# Designing a minibinder against a DUF47 family protein

The target was a DUF47 family protein from Actinomycetota.

Target sequence: MAFRLRPHDARFGDLLAALSGHLGDGAQLLAEMLGGDPDEQRATAQRLLDVDQDAEAAAHAVLRALSAAFVTPFDRVDIYRVAWSMRMCTARMSAVADEIVLFEIAEPPAGVTDLVQLVVRAAEVTMQAVPRLGRPRLLVDPWIELTRLGKQAGQAHRRLLADITSTAKEPAELVRLTALAQSLLRVVNSFEEVAHAFQTVSVKEG

Starting binder sequence: SQSDENLEFLLELVDFHGEQHGIDPADVEAMKAKLRELHANGADFEELVDAFEDFSDDPVFANFGPLADFFKERRAAR

Structure prediction before any mutation:
Amino acid sequence: MAFRLRPHDARFGDLLAALSGHLGDGAQLLAEMLGGDPDEQRATAQRLLDVDQDAEAAAHAVLRALSAAFVTPFDRVDIYRVAWSMRMCTARMSAVADEIVLFEIAEPPAGVTDLVQLVVRAAEVTMQAVPRLGRPRLLVDPWIELTRLGKQAGQAHRRLLADITSTAKEPAELVRLTALAQSLLRVVNSFEEVAHAFQTVSVKEG
Amino acid sequence: SQSDENLEFLLELVDFHGEQHGIDPADVEAMKAKLRELHANGADFEELVDAFEDFSDDPVFANFGPLADFFKERRAAR
Repeated sequence: MAFRLRPHDARFGDLLAALSGHLGDGAQLLAEMLGGDPDEQRATAQRLLDVDQDAEAAAHAVLRALSAAFVTPFDRVDIYRVAWSMRMCTARMSAVADEIVLFEIAEPPAGVTDLVQLVVRAAEVTMQAVPRLGRPRLLVDPWIELTRLGKQAGQAHRRLLADITSTAKEPAELVRLTALAQSLLRVVNSFEEVAHAFQTVSVKEG
Repeated sequence: SQSDENLEFLLELVDFHGEQHGIDPADVEAMKAKLRELHANGADFEELVDAFEDFSDDPVFANFGPLADFFKERRAAR
């Protein structure tokens, strides 16, 4: 792991890697929501809530380390931005899972699956990028890939809305599925914030 | 000092969230002024962070909801 140049670098590298692991776990649990019966969906949503709580604790550990450190591997604000953006991803994924349970969406439309697969890919790109924070020029590719995935998700979201509006049989179904589509778009937007955080680090340090 | 550097860090975070969420620059400066005032009166880093919860009813400070959410939302009852 090339992130470890000094003792302070190793601390922040480990903290951010732990947070990104929760991000990856959250995305996998969100994908599992799509295939379960209602009891399985409730159990999976609870696990995703637990993952989000662990991500919150990991993000707090980053913030506390920043308040105690005189020396950081790069700008303290940029370390905060990476942690904050990753933590928001897990929060928004947990919100989607909660919505699926509350609205009793047992069989979501295929377009929901498409958006979730893009989220899973975005989480993978983010996890692979975090070790590269010690070599900021290597963040250009993950920044570009996350941006590309965001554009694909915007297109997939529009297709999902078109499908929902043409196939929903009742107003309540239309409302629930539209709300779910918006919640998924908010997850995508949080990964676009991760892309912006990587862009900032690559520009300021590269 | 570490205390002074921590104030400057929080002021930068306020600037970041102000830009990120399109918050009125006057409200950004009011929040920064409040943090400086608390710091001048002896508030440490944790006390400065806690101030966002204490001012949740203030229209200016509520505009920094995402920052308050990052530090406090998971500890408060939903």

All structures and binding outcomes here were computed, and none was checked by experiment.

## Helix 1 and the neighboring helices

The first step was His17Ile. In the binder's helix 1, His17 lay against the target's Tyr80 and Trp84 and hydrogen-bonded to Tyr80. The calculation strongly disfavored the mutation, and the starting design remained the current lead. No reliable bound arrangement emerged. Isoleucine offers neither a flat ring nor a hydrogen-bonding group, and either could have mattered beside these aromatic residues.

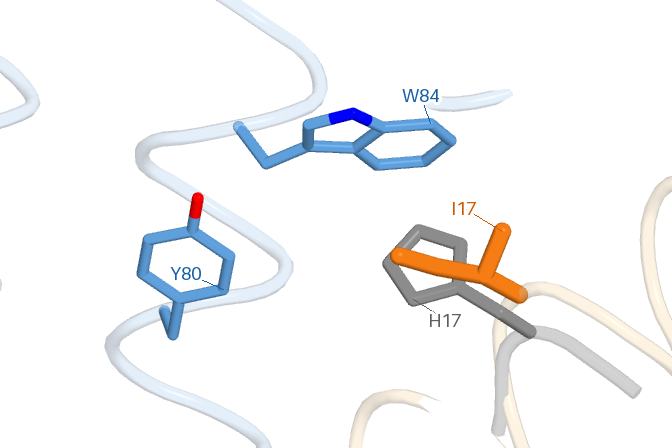
His17Ile beside the target's Tyr80 and Trp84, with the old side chain in gray, the new one in orange and target residues in blue. Each close-up shows one of several predicted models, with close polar atoms joined by dashes; the text counts only contacts that most of the models share.

Next came Phe70Val/Phe71Arg in helix 4. Phe70 had rested on the target's Ala59, Leu63, Tyr80 and Trp84, with a backbone hydrogen bond to His60, while Phe71 touched Leu63. The pair was expected to enhance affinity and was carried forward. Neither new residue made a lasting contact, but the binder shifted and its Val49 met the target's Leu63. The repositioning may have helped, though the contacts did not really explain the gain.

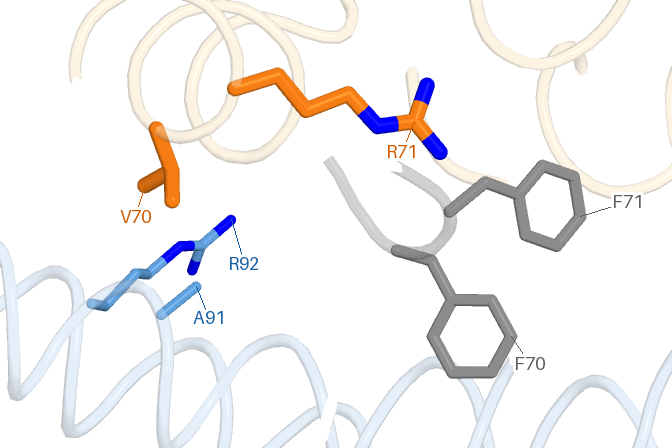
Phe70Val/Phe71Arg with the target's Ala91 and Arg92, the old binder superimposed on the new pose.

His17Phe/Val49Met replaced the histidine bonded to the target's Tyr80 and the helix 3 valine touching its Leu63. This step was expected to reduce affinity sharply and was dropped. The complex could not be modelled with confidence. Phenylalanine keeps a ring but, like isoleucine, lacks the hydrogen bond, which suggested that the bond mattered, although Met49 could also have been responsible.

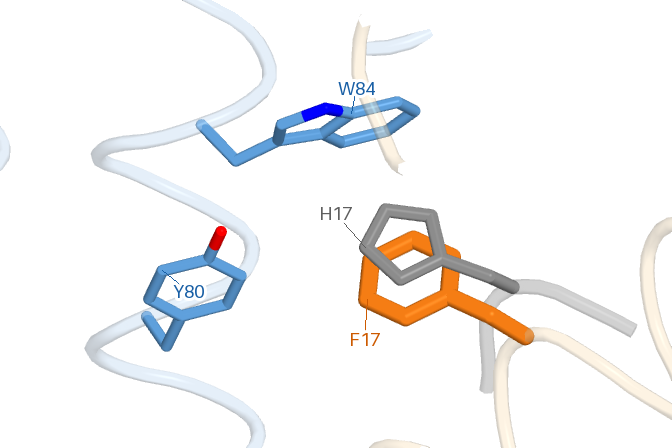
His17Phe shown with the target's Tyr80 and Trp84.

## Helices 3 and 4 and the tail

In Leu67Ser/Arg78His, the binder's Leu67 had no consistent partner on the target, whereas its terminal Arg78 formed a salt bridge with the target's Glu56. The calculation disfavored the pair, so the current lead stood. Neither replacement engaged the target. The binder moved, its Asp50 taking over from Glu46 in pairing with the target's Arg64, and its Phe52 reaching Leu63. Losing the Glu56 bridge or weakening the binder's own packing could have accounted for the decline.

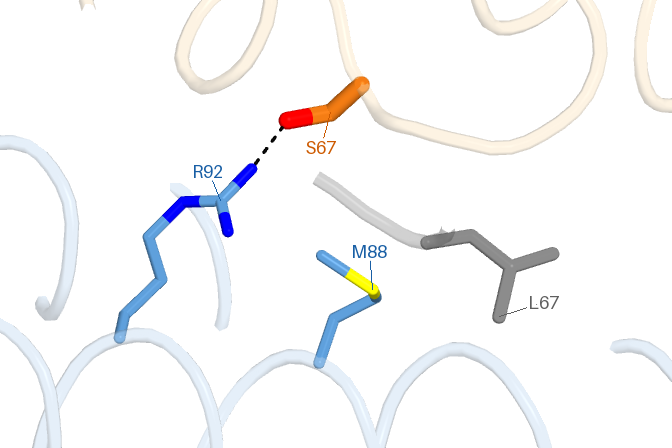
Leu67Ser with the target's Met88 and Arg92, the old binder overlaid on the new pose.

Val49Leu lengthened the binder side chain that sat on the target's Leu63. Predicted affinity was essentially unchanged, and valine stayed. Leucine touched the same residue, so in this pose the extra carbon apparently added little.

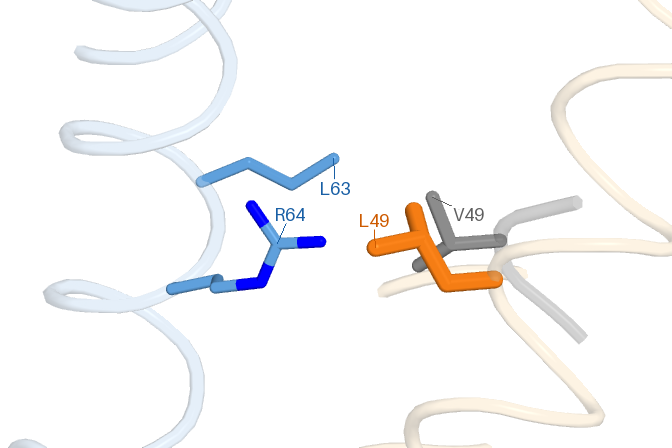
Val49Leu near the target's Leu63 and Arg64.

Phe52Asn changed a helix 3 residue that only grazed the target's Tyr80. It was expected to reduce affinity and was not kept. Asn52 had no stable target contact, and the binder shifted. Since so little direct contact was lost, the ring may have served mainly to support the binder's helices.

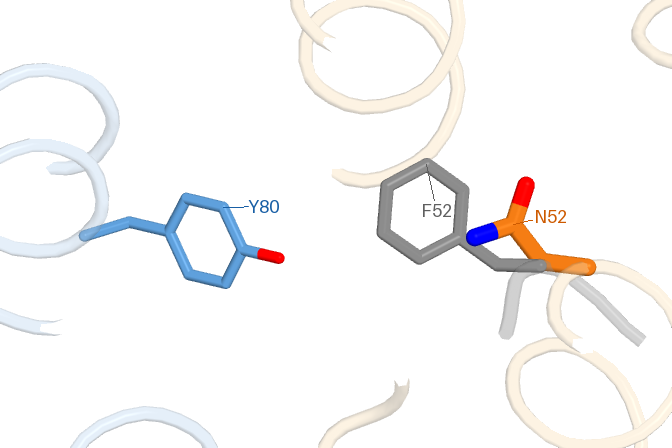
Phe52Asn shown with the target's Tyr80.

Glu73Ala/Arg74Lys followed. The binder's Glu73 made no regular contact, while Arg74 lay against the target's Leu49 and Asp52, forming a salt bridge with Asp52 and approaching the similarly charged Arg87. The calculation disfavored this step, and it was set aside. Ala73 stayed clear of the target, and Lys74 leaned on and paired with its Glu56 instead. Positive charge alone may not have replaced arginine's broader contacts, but the alanine's share was unknown.

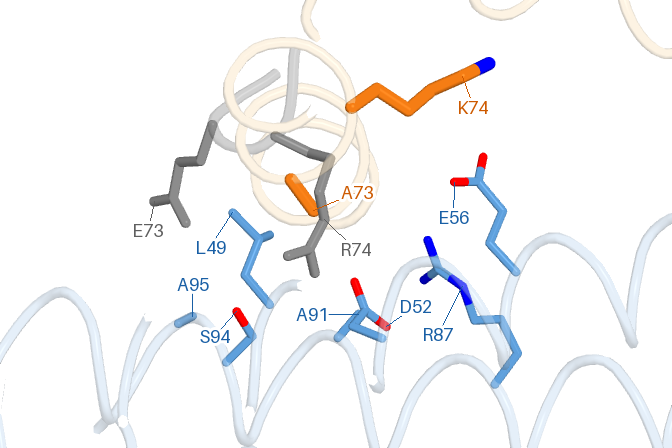
Glu73Ala/Arg74Lys among the target's Leu49, Asp52, Glu56 and Arg87.

## Around the target's Trp84, Glu56 and His60

The next step was Gln20Phe/Val70Phe. The binder's Gln20 merely brushed the target's Arg81 and Glu193, and Val70 had no settled contact. The calculation favored the pair, which became the current lead. Phe20 spread over the target's Trp84, Ser85, Met88 and Glu193, while the restored Phe70 touched its Asp98. As the binder moved, its His21 hydrogen-bonded to Trp84 and touched Met88, its Phe52 met Leu63, and its Glu12 left the vicinity of Asp75. A ring suits the largely nonpolar Trp84 and Met88 surface, though neither mutation could be credited alone.

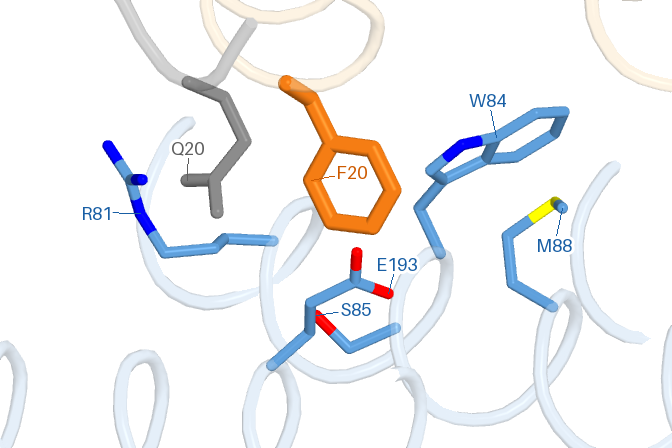
Gln20Phe with the target's Arg81, Trp84, Ser85, Met88 and Glu193.

Leu13Ile/Arg71Phe/Glu73Arg altered helices 1 and 4 together. The binder's Leu13 touched the target's Val77 and Tyr80, and Glu73 was still unengaged. Arg71 by then formed salt bridges with the target's Asp52 and Asp98 and a hydrogen bond with Ser94. The combination was expected to enhance affinity and was adopted.

In another shift of pose, Ile13 kept only Tyr80, Phe71 returned to Leu63, and Arg73 formed a salt bridge with Glu56 despite the target's nearby Arg87. The binder's Phe9 gained Tyr80 and its Phe70 gained Glu56 and Ala59, while its His21 contacts and the bridge from its Glu46 to Arg64 disappeared. Covering Leu63 and complementing Glu56 plausibly outweighed those losses, but the contributions were not separated.

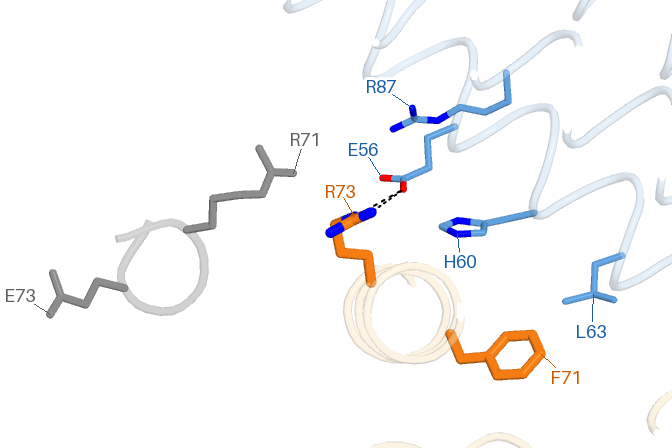
Arg71Phe/Glu73Arg with the target's Glu56, His60, Leu63 and Arg87, the old binder superimposed on the new pose.

Arg74Asp reversed the charge of a binder residue that now rested on the target's His60. A large reduction in affinity was expected, and arginine was retained. The calculation found no convincing complex. Aspartate was probably too short to cover His60, and may have been repelled by the target's Glu56. Together with the lysine variant, this hinted that both shape and charge counted here.

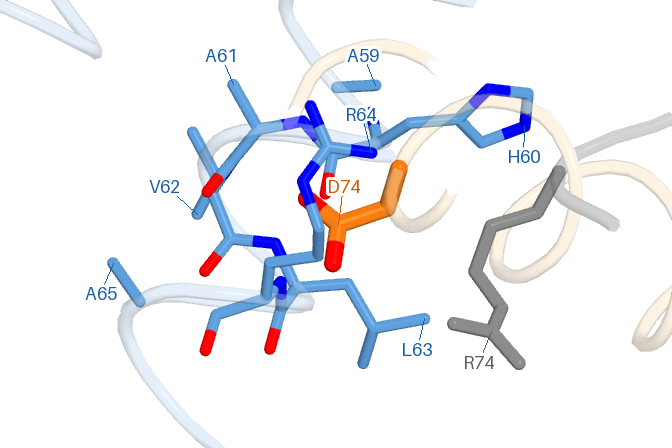
Arg74Asp near the target's Ala59, His60, Leu63 and Arg64, the variant overlaid on the earlier design's pose.

## Facing the target's Leu63, Val77 and Tyr80

Val49Leu was then tried again, in a background where the binder's Val49 no longer reliably reached the target. This time the calculation favored it, and it joined the current lead. Leu49 just reached the target's Leu63, and the binder's Glu12 came back near the target's Asp75. Such light contact explained little, but extra length may have become useful once valine fell short, which would fit the earlier neutral result.

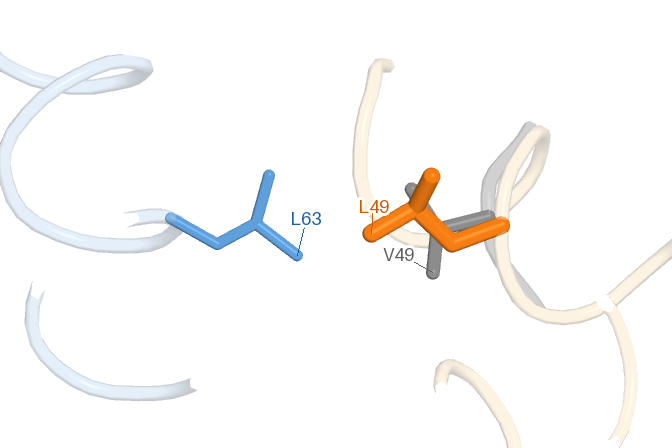
Val49Leu beside the target's Leu63.

Phe9Asp/Phe16Tyr/Leu49Trp changed a set of hydrophobic binder residues. Phe9 lay among the target's Leu63, Leu66, Arg76 and Tyr80, Phe16 sat against Tyr80, Arg81 and Trp84, and Leu49 skimmed Leu63. The step was heavily disfavored by the calculation and discarded. No dependable binding mode was obtained. Burying a carboxylate among leucines was a likely cost, although the added hydroxyl or the bulky tryptophan could also have interfered.

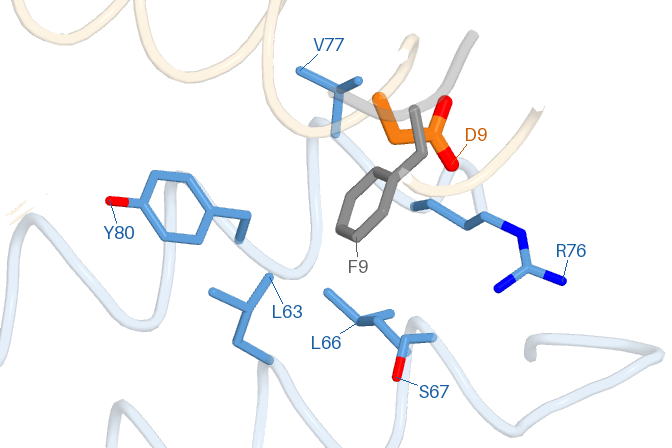
Phe9Asp surrounded by the target's Leu63, Leu66, Arg76, Val77 and Tyr80.

Ile13Met replaced the binder's branched side chain against the target's Tyr80. It was expected to reduce affinity greatly, so isoleucine stayed. Yet Met13 touched both Tyr80 and Leu63, and the binder's Phe9 picked up Val77. These contacts did not account for the drop. Perhaps a long, flexible chain fitted less well than a compact, branched one.

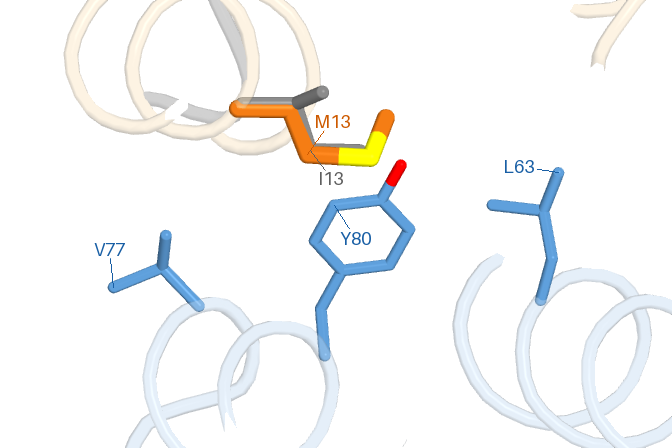
Ile13Met with the target's Leu63, Val77 and Tyr80.

Glu12Met/Arg78Gln removed binder charges that sat near like charges. Glu12 touched the target's Val77 close to Asp75, and Arg78 lay near its Arg64. The calculation showed no real preference, leaving the current lead in place. Met12 kept the Val77 contact, and Gln78 did not engage the target. The repulsions were probably weak, as they often are at a solvent-exposed rim.

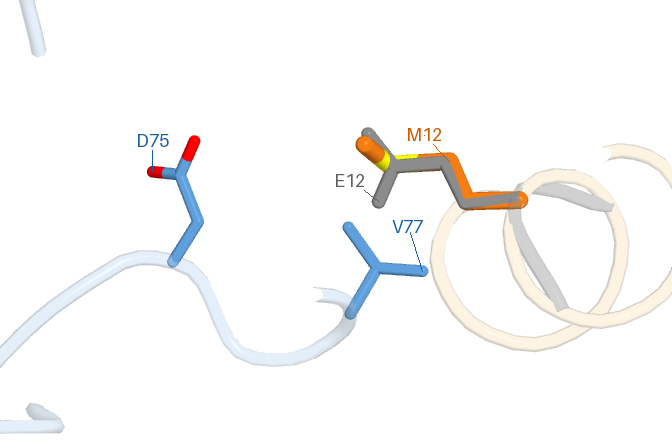
Glu12Met beside the target's Asp75 and Val77.

Phe9Gln/Phe45Tyr changed the binder ring nestled among the target's Leu63, Leu66, Arg76 and Tyr80, along with the helix 3 ring on its Ser67. Affinity was expected to fall steeply, and the pair was rejected. The binder could not be placed with any certainty. As with aspartate, a polar residue at position 9 probably left the hydrophobic patch poorly covered, though neither step tested that position alone.

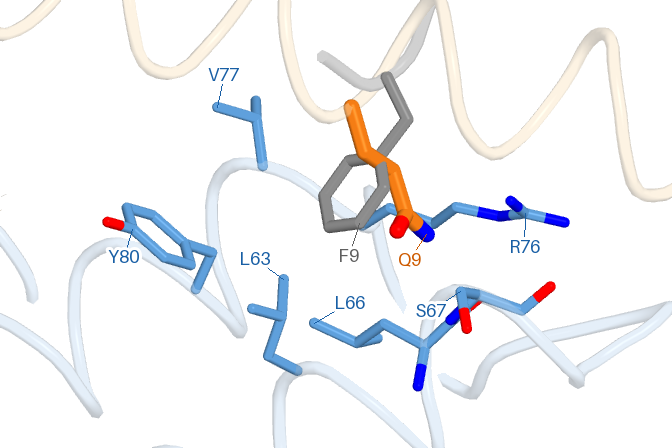
Phe9Gln with the target's Leu63, Leu66, Arg76 and Tyr80, the variant superimposed on the earlier design's pose.

In Ile13Val/Phe45Met, the outgoing binder residues touched the target's Tyr80 and Ser67, respectively. Expected affinity stayed about level, and the mutations were not taken up. Both contacts survived. The binder's Glu5 gained a salt bridge with the target's Arg76, its Phe9 reached Val77, and its Glu12 moved away from Asp75. Valine's acceptance fitted a preference for branched side chains at position 13, and position 45 seemed not to require a ring.

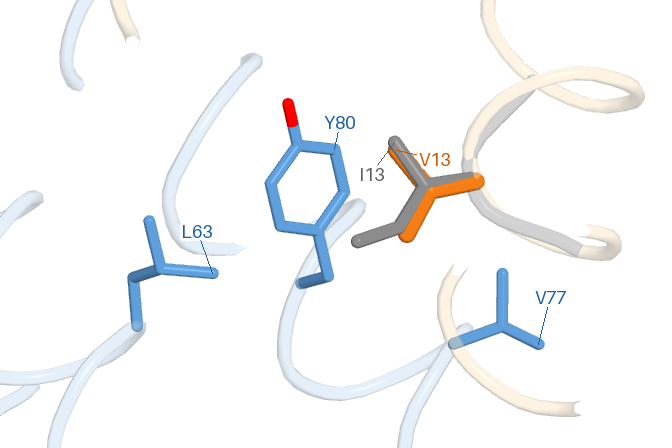
Ile13Val with the target's Leu63, Val77 and Tyr80.

Leu10Ala/His17Met/Phe20Met lay entirely within helix 1. The binder's Leu10 had no persistent target contact, His17 touched Trp84 and hydrogen-bonded to Tyr80, and Phe20 rested on Trp84 and Glu193. The calculation strongly disfavored the combination, and the current lead was unchanged. No trustworthy complex resulted. Losing the Tyr80 bond again was a plausible cause, as were removing rings from Trp84 and trimming a leucine that may have supported the fold.

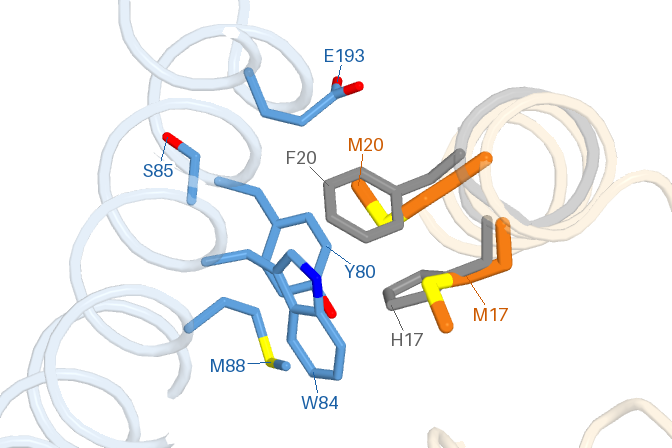
His17Met/Phe20Met with the target's Tyr80, Trp84, Met88 and Glu193.

## What the target wants from a binder

The best design overall was the one reached at the second Val49Leu step. It differed from the start by Leu13Ile/Gln20Phe/Val49Leu/Glu73Arg, with Phe70 and Phe71 both restored. Its interface was confidently modelled, and its predicted affinity was far higher than the starting design's.

Final binder sequence: SQSDENLEFLLEIVDFHGEFHGIDPADVEAMKAKLRELHANGADFEELLDAFEDFSDDPVFANFGPLADFFKRRRAAR

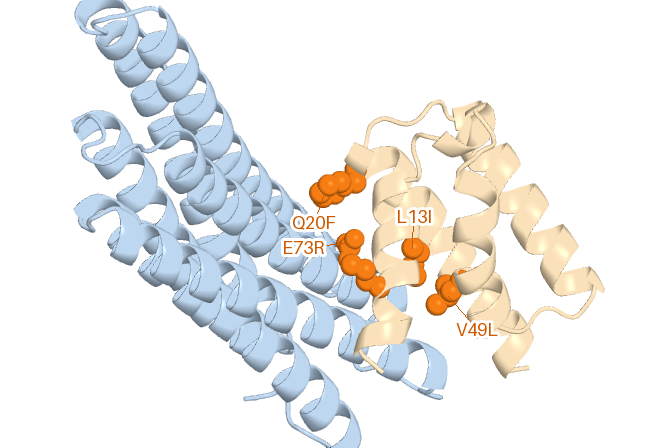
The whole final complex, with the target in pale blue, the binder in pale orange and side chains that differ from the start as orange spheres.

The predictions favored a largely aromatic helix 1 face over the target's Leu63, Leu66, Tyr80 and Trp84. This meant phenylalanines at binder positions 9, 16 and 20, a branched hydrophobic residue at 13, and His17 hydrogen-bonded to Tyr80. The binder's Gln2 and Asn6, never varied, added hydrogen bonds to the target's Ser67 backbone.

On the binder's other helices, the preferred arrangement placed Phe71 and Leu49 toward the target's Leu63, Phe70 across Ala59, His60 and Trp84, Arg73 against Glu56, and Arg74 on His60. Several of these preferences came from combined mutations or depended on the pose. Binder positions 12, 45 and 78 appeared more forgiving.

The calculations argued against methionine at binder position 13, asparagine at 52, aspartate at 74 and nonpolar replacements for His17. Less directly, they also warned against polar residues at position 9.